# Nanobody substitutions against SsrA-binding protein

The target is SsrA-binding protein from Clostridium novyi, a partner of tmRNA in the rescue of stalled bacterial ribosomes. The site combines a helix and strand near its N-terminus with its long, highly charged C-terminal region. Every effect on binding described here, like every structure, is computed rather than measured.

Target sequence: MGKKDKKNNTLAQNRKAYHDYFIEETFEAGIALVGTEVKSIRGGKANLKDSYASIRNGEVFVCNMHVSPYEQGNIFNRDPLRERKLLLHKSQINTLLGYTAQQGYTLIPLSLYLKNGRVKVALGVAKGKKNYDKRDAIAAKAAKRDIDRQMKERMRY

Starting nanobody: QVQLQESGGGLVQPGGSLRLSCAASGFAVFNAAMSWVRQAPGEGREWVSGIGPADGGTDYADSVKGRFTIARDNVKNTLYLLMDSLKSDDTAVYYCAKTTYSLKEEEEFWVTSWGQGTQVTVSS

The predicted pose of the binder on its target:
């Protein structure tokens, strides 16, 4: 996982993406939210299934992320599937653009989490498992499982 | 252009210590899973240690647990392997590797970039 894990501040997770892709890099991004979306996301009402990110005019947007309406939000509720701008440094955007120019790469929101009171997105650079070159495989399944277990055991803050 | 450059290898006596460094460019080491992999003469590659992206955990091959420590410095964009209590069996070329990451416990790591390697020789 590419997010900081403090006191289980995860708000949504795209577990299907890890089944479909290997993740090559993970970026922490801010996200431009409006109105009551923050409250809905903090309430666990965001869904990352089948979401992706695209780069347009030098900016990165999360697409197909569903945020349920906040019931007390009335006139401030927005389209649940509206595209949302990700907040990244220019150098990070240039790196992502370089990846998207290569065949087989896509940008996938992996999770939403809180950091210092703000919603953050773990944005993954993903390559489909059937598009991956097997020449460089390292068989380290047991070691990888141990890394995941140690992370879970250290999540006490 | 991802580049990985190892350093810090050399000749050391059994029981000695070394610190290997891997300077990275073209990506932030914080953003990727990274590993150390070694190859002894006439043998295949052996995974030694790995560290996950961000605040990801660390792990070690059984042969080095308790003796080796993987760490990184995000300001210098450098991965380290601190090796203590070295044995002759640790003699190998040590490679820094940028790898893929997956949450599935039984999936392989895929190396997307290798360093050139640094020789560690443990002999009396």
């Amino acid at each position: 996982m590419g997010k900081k894990d403090k006191k289980n501040n995860t708000l949504a997770q795209n577990r299907k993406a890890y089944h479909d892709y290997f993740i090559e890099e993970t970026f922490e991004a801010g996200i431009a939210l409006v109105g009551t979306e923050v409250k809905s996301i903090r309430g666990g009402k965001a869904n990352l299934k089948d979401s992706y990110a695209s780069i347009r005019n030098g900016e990165v947007f999360v697409c197909n992320m569903h945020v349920s309406p906040y019931e007390q939000g009335n006139i401030f509720n927005r389209d649940p599937l509206r595209e949302r701008k990700l907040l990244l440094h220019k150098s990070q955007i240039n790196t992502l653009l370089g990846y998207t120019a290569q065949q087989g790469y896509t940008l996938i929101p992996l999770s939403l989490y809180l950091k210092n009171g703000r919603v953050k997105v773990a944005l993954g650079v993903a390559k489909g498992k059937k598009n991956y070159d097997k020449r460089d495989a390292i068989a380290a399944k047991a070691a990888k499982r141990d890394i995941d277990r140690q992370m879970k055991e250290r999540m006490r803050y | 252009q991802v580049q990985l450059q190892e350093s810090g290898g050399g000749l050391v006596q059994p029981g000695g210590s070394l610190r290997l460094s891997c300077a990275a460019s073209g990506f932030a080491v914080f953003n990727a899973a990274m590993s150390w992999v070694r190859q002894a003469p006439g043998e295949g590659r052996e995974w030694v240690s790995g560290i996950g992206p961000a605040d990801g955990g660390t792990d070690y091959a059984d042969s080095v647990k308790g003796r080796f420590t993987i760490a990184r410095d995000n300001v210098k964009n450098t991965l380290y392997l601190l090796m203590d209590s070295l044995k002759s069996d640790d003699t190998a070329v040590y490679y820094c590797a940028k790898t893929t990451y997956s949450l599935k416990e039984e999936e392989e790591f895929w190396v997307t970039s290798w360093g050139q390697g640094t020789q560690v020789t443990v002999s009396s």

Residues are numbered sequentially along each chain, without an antibody numbering scheme. The starting nanobody engages mainly through CDR3, which covers target Y18 and F22 and forms backbone hydrogen bonds with target I23, D136 and I138. Each step alters the incumbent, the best nanobody so far, and is ranked against it.

## Step 1: F109W

In CDR3, F109W is predicted to be tolerated, ranking about level with the start. Phenylalanine rests on target A140 and pairs its backbone with I138. Tryptophan keeps both interactions and, in a shifted pose, also reaches target A143, K144 and I147. The wider contact brings no clear benefit, so the incumbent stays.

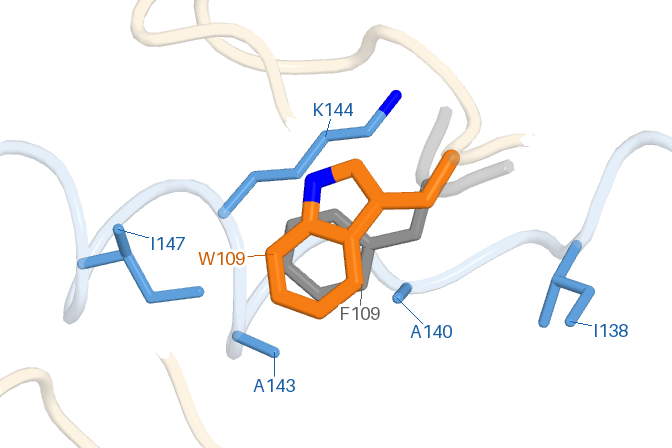
F109W beside target I138, A140, A143, K144 and I147, with the old side chain gray, the new one orange and target residues blue. Only one of the repeated predictions is pictured each time, with dashes for its possible hydrogen bonds; some don't hold up in repeat predictions, and the text doesn't count them.

## Step 2: N31S and D59M

Together, N31S in CDR1 and D59M in CDR2 are predicted to be damaging. Binder N31 lies against target T26 and shares a backbone hydrogen bond with it, while D59 only grazes target A142, A143 and Q150. The variant cannot be placed reliably on the target, and neither substitution can be blamed individually. Both are dropped.

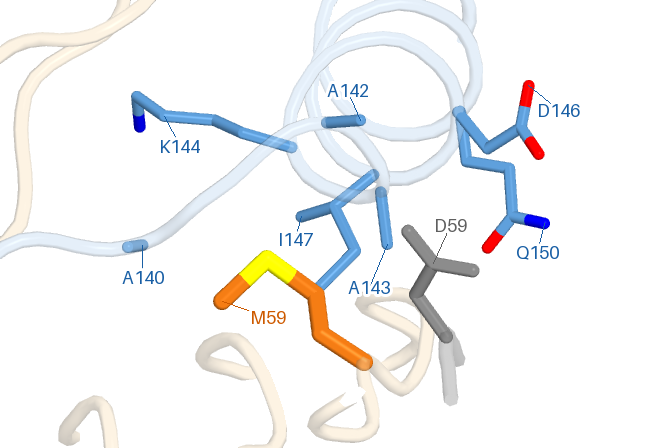
D59M, with target residues including A142, A143 and Q150.

## Step 3: E107W

The CDR3 substitution E107W is predicted to be severely damaging. Glutamate contacts target F22 and forms a salt bridge with K129, whereas the tryptophan variant has no dependable pose. Trading a complementary charge for a bulky ring is a plausible cause, and the incumbent keeps E107.

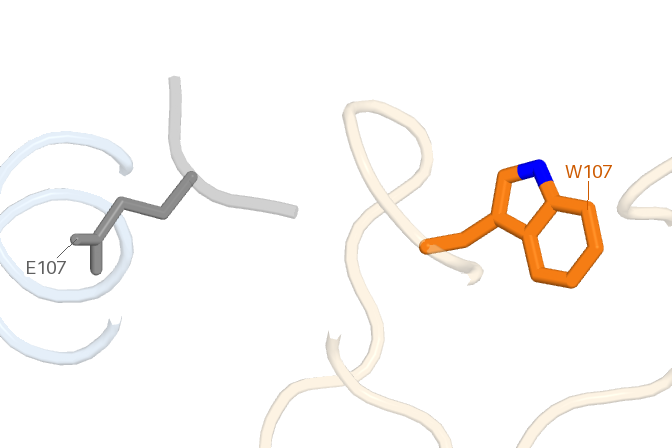
E107W, with the old binder overlaid on the new pose and no target residue near enough to draw.

## Step 4: Y101L

Y101L, also in CDR3, is predicted to be advantageous and gives a new incumbent. Leucine, like tyrosine, sits against target Y18 and pairs its backbone with I23. The pose shifts, and binder K98 gains a salt bridge to target E25. The smaller side chain may let the loop settle better, although its own unchanged contacts do not explain the gain.

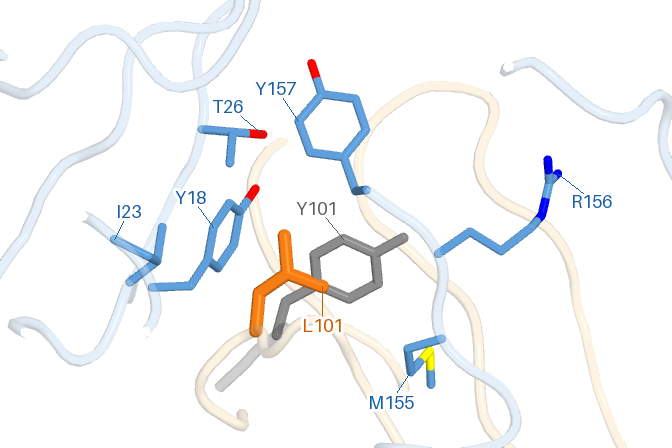
Y101L among target Y18, I23, T26 and M155 to Y157, with the old binder overlaid on the new pose.

## Step 5: K104G

Removing a CDR3 side chain through K104G is predicted to be tolerated, with essentially no change. In this incumbent the lysine has no consistent partner, so there is probably little to lose. Glycine brushes target H19 and K129 as the pose moves. It is not carried forward.

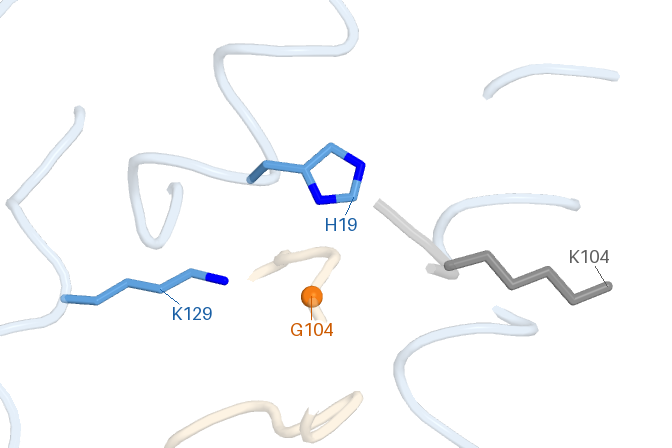
K104G near target H19 and K129, with the old binder superimposed on the new pose.

## Step 6: W110K

W110K is predicted to be highly damaging and is rejected. The incumbent's CDR3 tryptophan lies against target F22 and A137; with lysine, no trustworthy pose emerges. A flexible, charged chain is presumably a poor replacement for a broad ring on these nonpolar side chains.

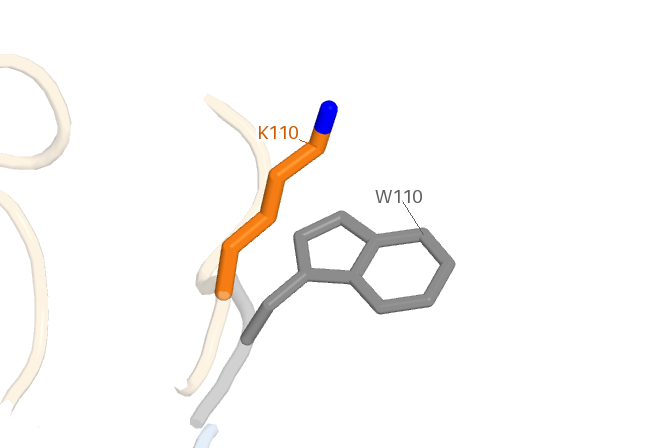
W110K, with the old binder superimposed on the new pose and no target residue within drawing range.

## Step 7: G57A and T100V

The pairing of G57A in CDR2 with T100V in CDR3 is predicted to be advantageous, and both enter the incumbent. Neither glycine nor alanine at 57 holds a persistent contact here. At 100, valine keeps threonine's contact with target F22 and adds E24 in a shifted pose. Replacing a hydroxyl with a methyl may suit the aromatic neighbour, but the two contributions cannot be separated.

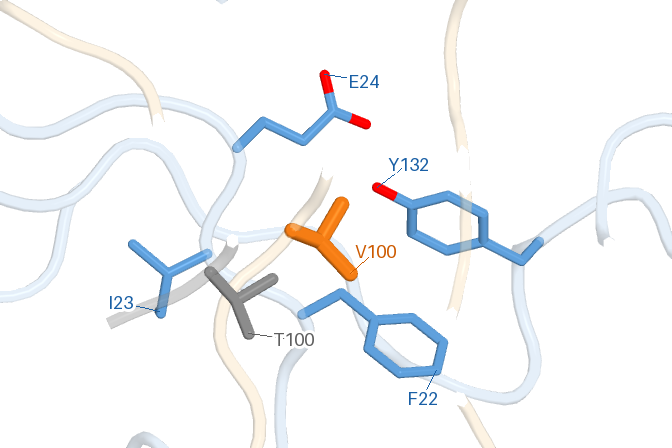
T100V with target F22, I23, E24 and Y132.

## Step 8: F109I

F109I is predicted to be strongly advantageous, and this variant becomes the incumbent. By this stage, the phenylalanine only skims target A140. Isoleucine restores the backbone hydrogen bond to target I138 and nestles against A140, R156 and Y157.

As the pose adjusts, binder E106 gains a salt bridge to target K129, and binder E107 a backbone hydrogen bond to A140. Some contacts disappear, including the backbone bond between binder L103 and target Y18. Isoleucine is β-branched and favors extended backbones, which may help this stretch of CDR3 align with the target.

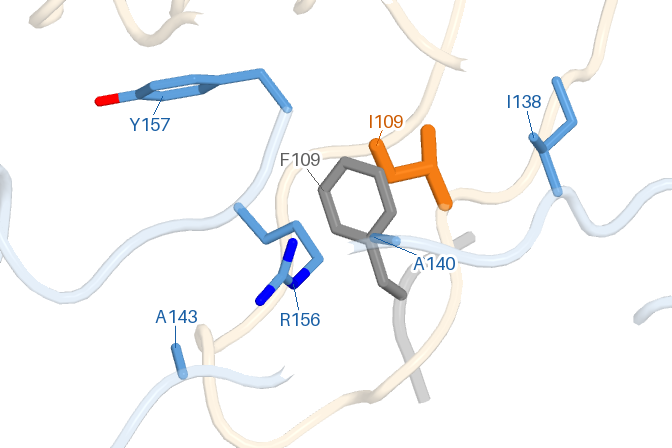
F109I with target I138, A140, A143, R156 and Y157.

## Step 9: G50M

In CDR2, G50M is predicted to be very damaging, so glycine stays. Glycine lies just within reach of target Y157, while methionine contacts I147. Elsewhere, binder P53 gains target Y157, but binder N31 loses F27 and L103 loses H19. The added bulk may disturb how the target's C-terminus fits against the nanobody.

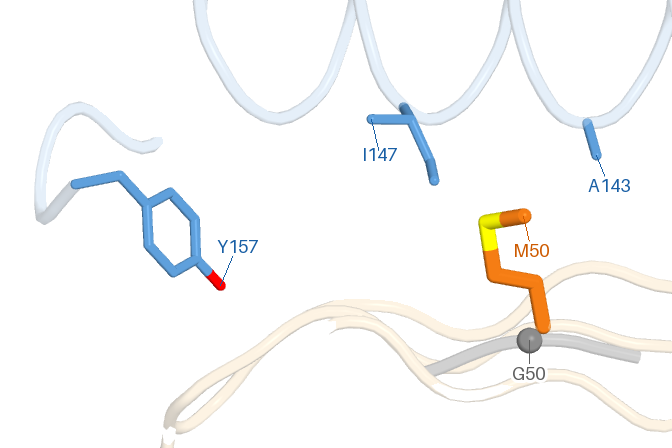
G50M with target A143, I147 and Y157.

## Step 10: K104G

Applied to the present incumbent, K104G is predicted to be damaging and is set aside. The lysine now lies along target R154, M155 and R156, with backbone hydrogen bonds to R154 and R156. Glycine instead bonds to target K144 in a shifted pose, and the salt bridge from binder E106 to target K129 disappears. The contrast with step 5 suggests that a substitution's cost depends on the interface around it.

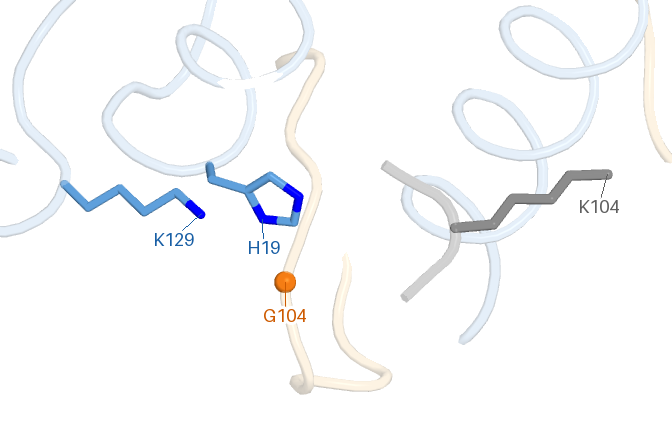
K104G with target H19 and K129, the old binder overlaid on the new pose.

## Step 11: E105Q

Though chemically modest, E105Q in CDR3 is predicted to be severely damaging and is not kept. Glutamate makes only glancing contact with target R154, whereas glutamine touches K144 and hydrogen-bonds to D148. Binder E106 again loses its salt bridge, although K98 gains one with target E24. Negative charge may matter near this lysine- and arginine-rich region, but the contacts do not explain so large a penalty.

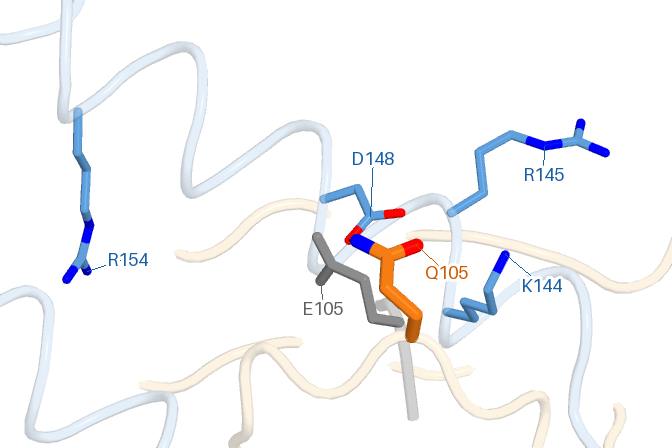
E105Q with target K144, R145, D148 and R154.

## Step 12: E106W

At the next CDR3 position, E106W is predicted to be strongly damaging. Glutamate touches target F22, pairs with the charge of K129 and has a backbone hydrogen bond with R156. Tryptophan exchanges these for contacts with target K144 and I147 as the pose shifts. That packing apparently cannot replace the polar interactions, and the incumbent stands.

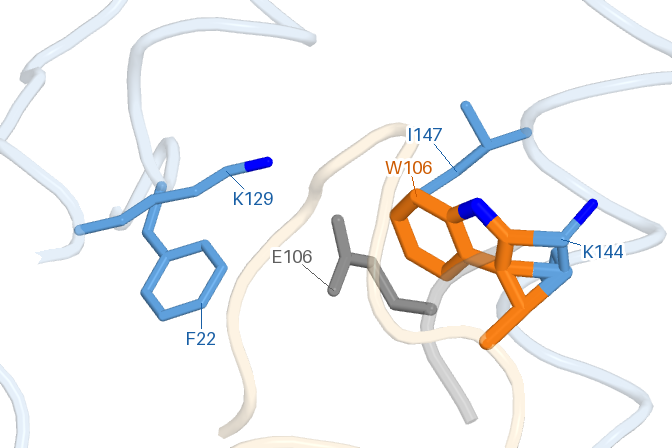
E106W with target F22, K129, K144 and I147.

## Step 13: L101Y

Returning to tyrosine with L101Y is predicted to be highly damaging, so leucine remains. Leucine now touches target M155 and Y157 as well as Y18. Tyrosine retains Y18 and the backbone bond to I23, and even adds a hydrogen bond to target T26, but gives up M155 and Y157. The pose shifts and binder K98 loses its salt bridge to target E25, mirroring step 4. The compact aliphatic side chain seems to fit this space better.

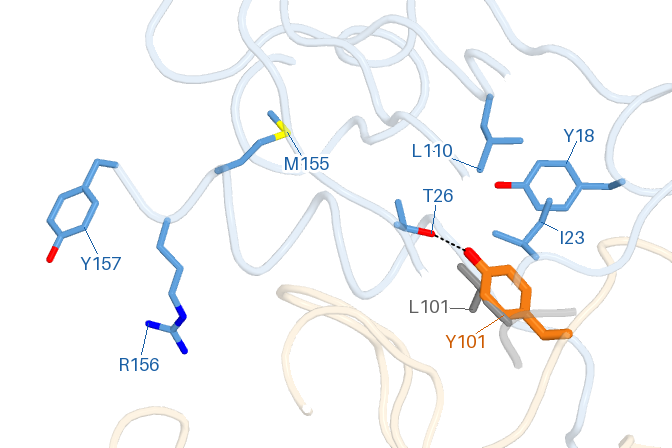
L101Y with target residues including Y18, I23, T26, M155 and Y157.

## Step 14: E105D and E107W

Combined, E105D and E107W in CDR3 are predicted to be very damaging, and neither is adopted. The nanobody takes a different pose. Aspartate lacks E105's light contact with target R154, and tryptophan meets target Y18 in place of E107's backbone bond to A140. Step 3 makes E107W a suspect, but E105D is never tested alone.

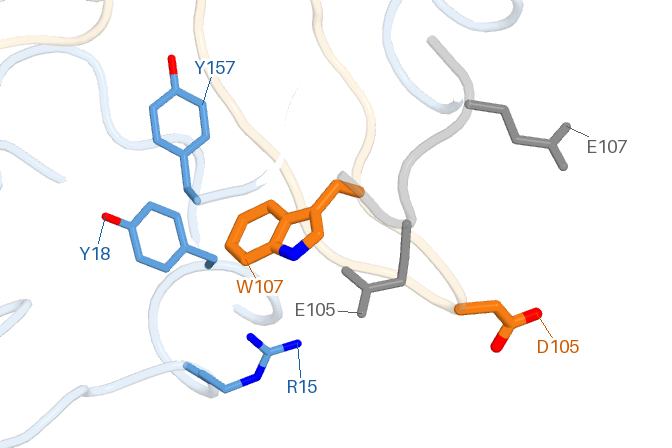
E105D and E107W with target R15, Y18 and Y157, the old binder overlaid on the new pose.

## The resulting design

The best design in the series is that of step 8, carrying G57A, T100V, Y101L and F109I. It ranks far above the start, and its interface is predicted with confidence.

Final nanobody: QVQLQESGGGLVQPGGSLRLSCAASGFAVFNAAMSWVRQAPGEGREWVSGIGPADGATDYADSVKGRFTIARDNVKNTLYLLMDSLKSDDTAVYYCAKTVLSLKEEEEIWVTSWGQGTQVTVSS

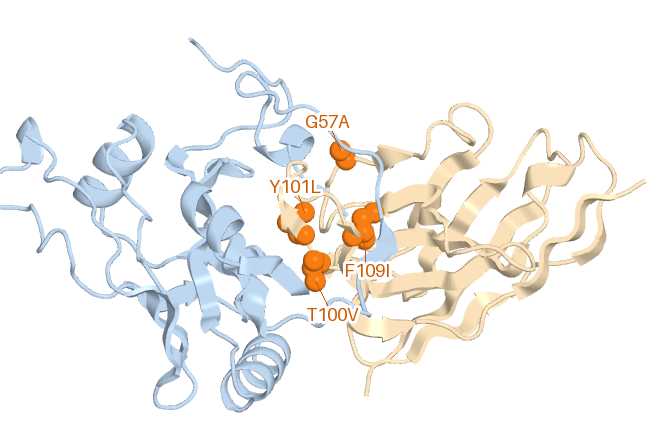
The whole final complex, with the target pale blue, the binder pale orange and side chains that differ from the start as orange spheres.

## What this target wants from a binder

The predictions favor a CDR3 that combines backbone pairing with well-fitted nonpolar side chains. Binder L101 pairs with target I23, while binder E107, I109 and V111 pair with target A140, I138 and D136. Leucine is preferred over tyrosine at 101, and isoleucine over phenylalanine at 109; both reach target Y157. Position 110 favors tryptophan's broad ring over lysine, covering target F22 and Y132 alongside V100, whose benefit is seen only together with A57.

Around this core, the models favor keeping the charges: binder K98 opposite target E25, E106 opposite K129, K104 along target R154 to R156, and glutamates at 105 and 107. They argue against methionine's bulk at 50, tryptophan at 106 or 107, and the N31S and D59M pair. Extra contacts alone do not improve predicted binding, especially when they displace existing backbone bonds and salt bridges.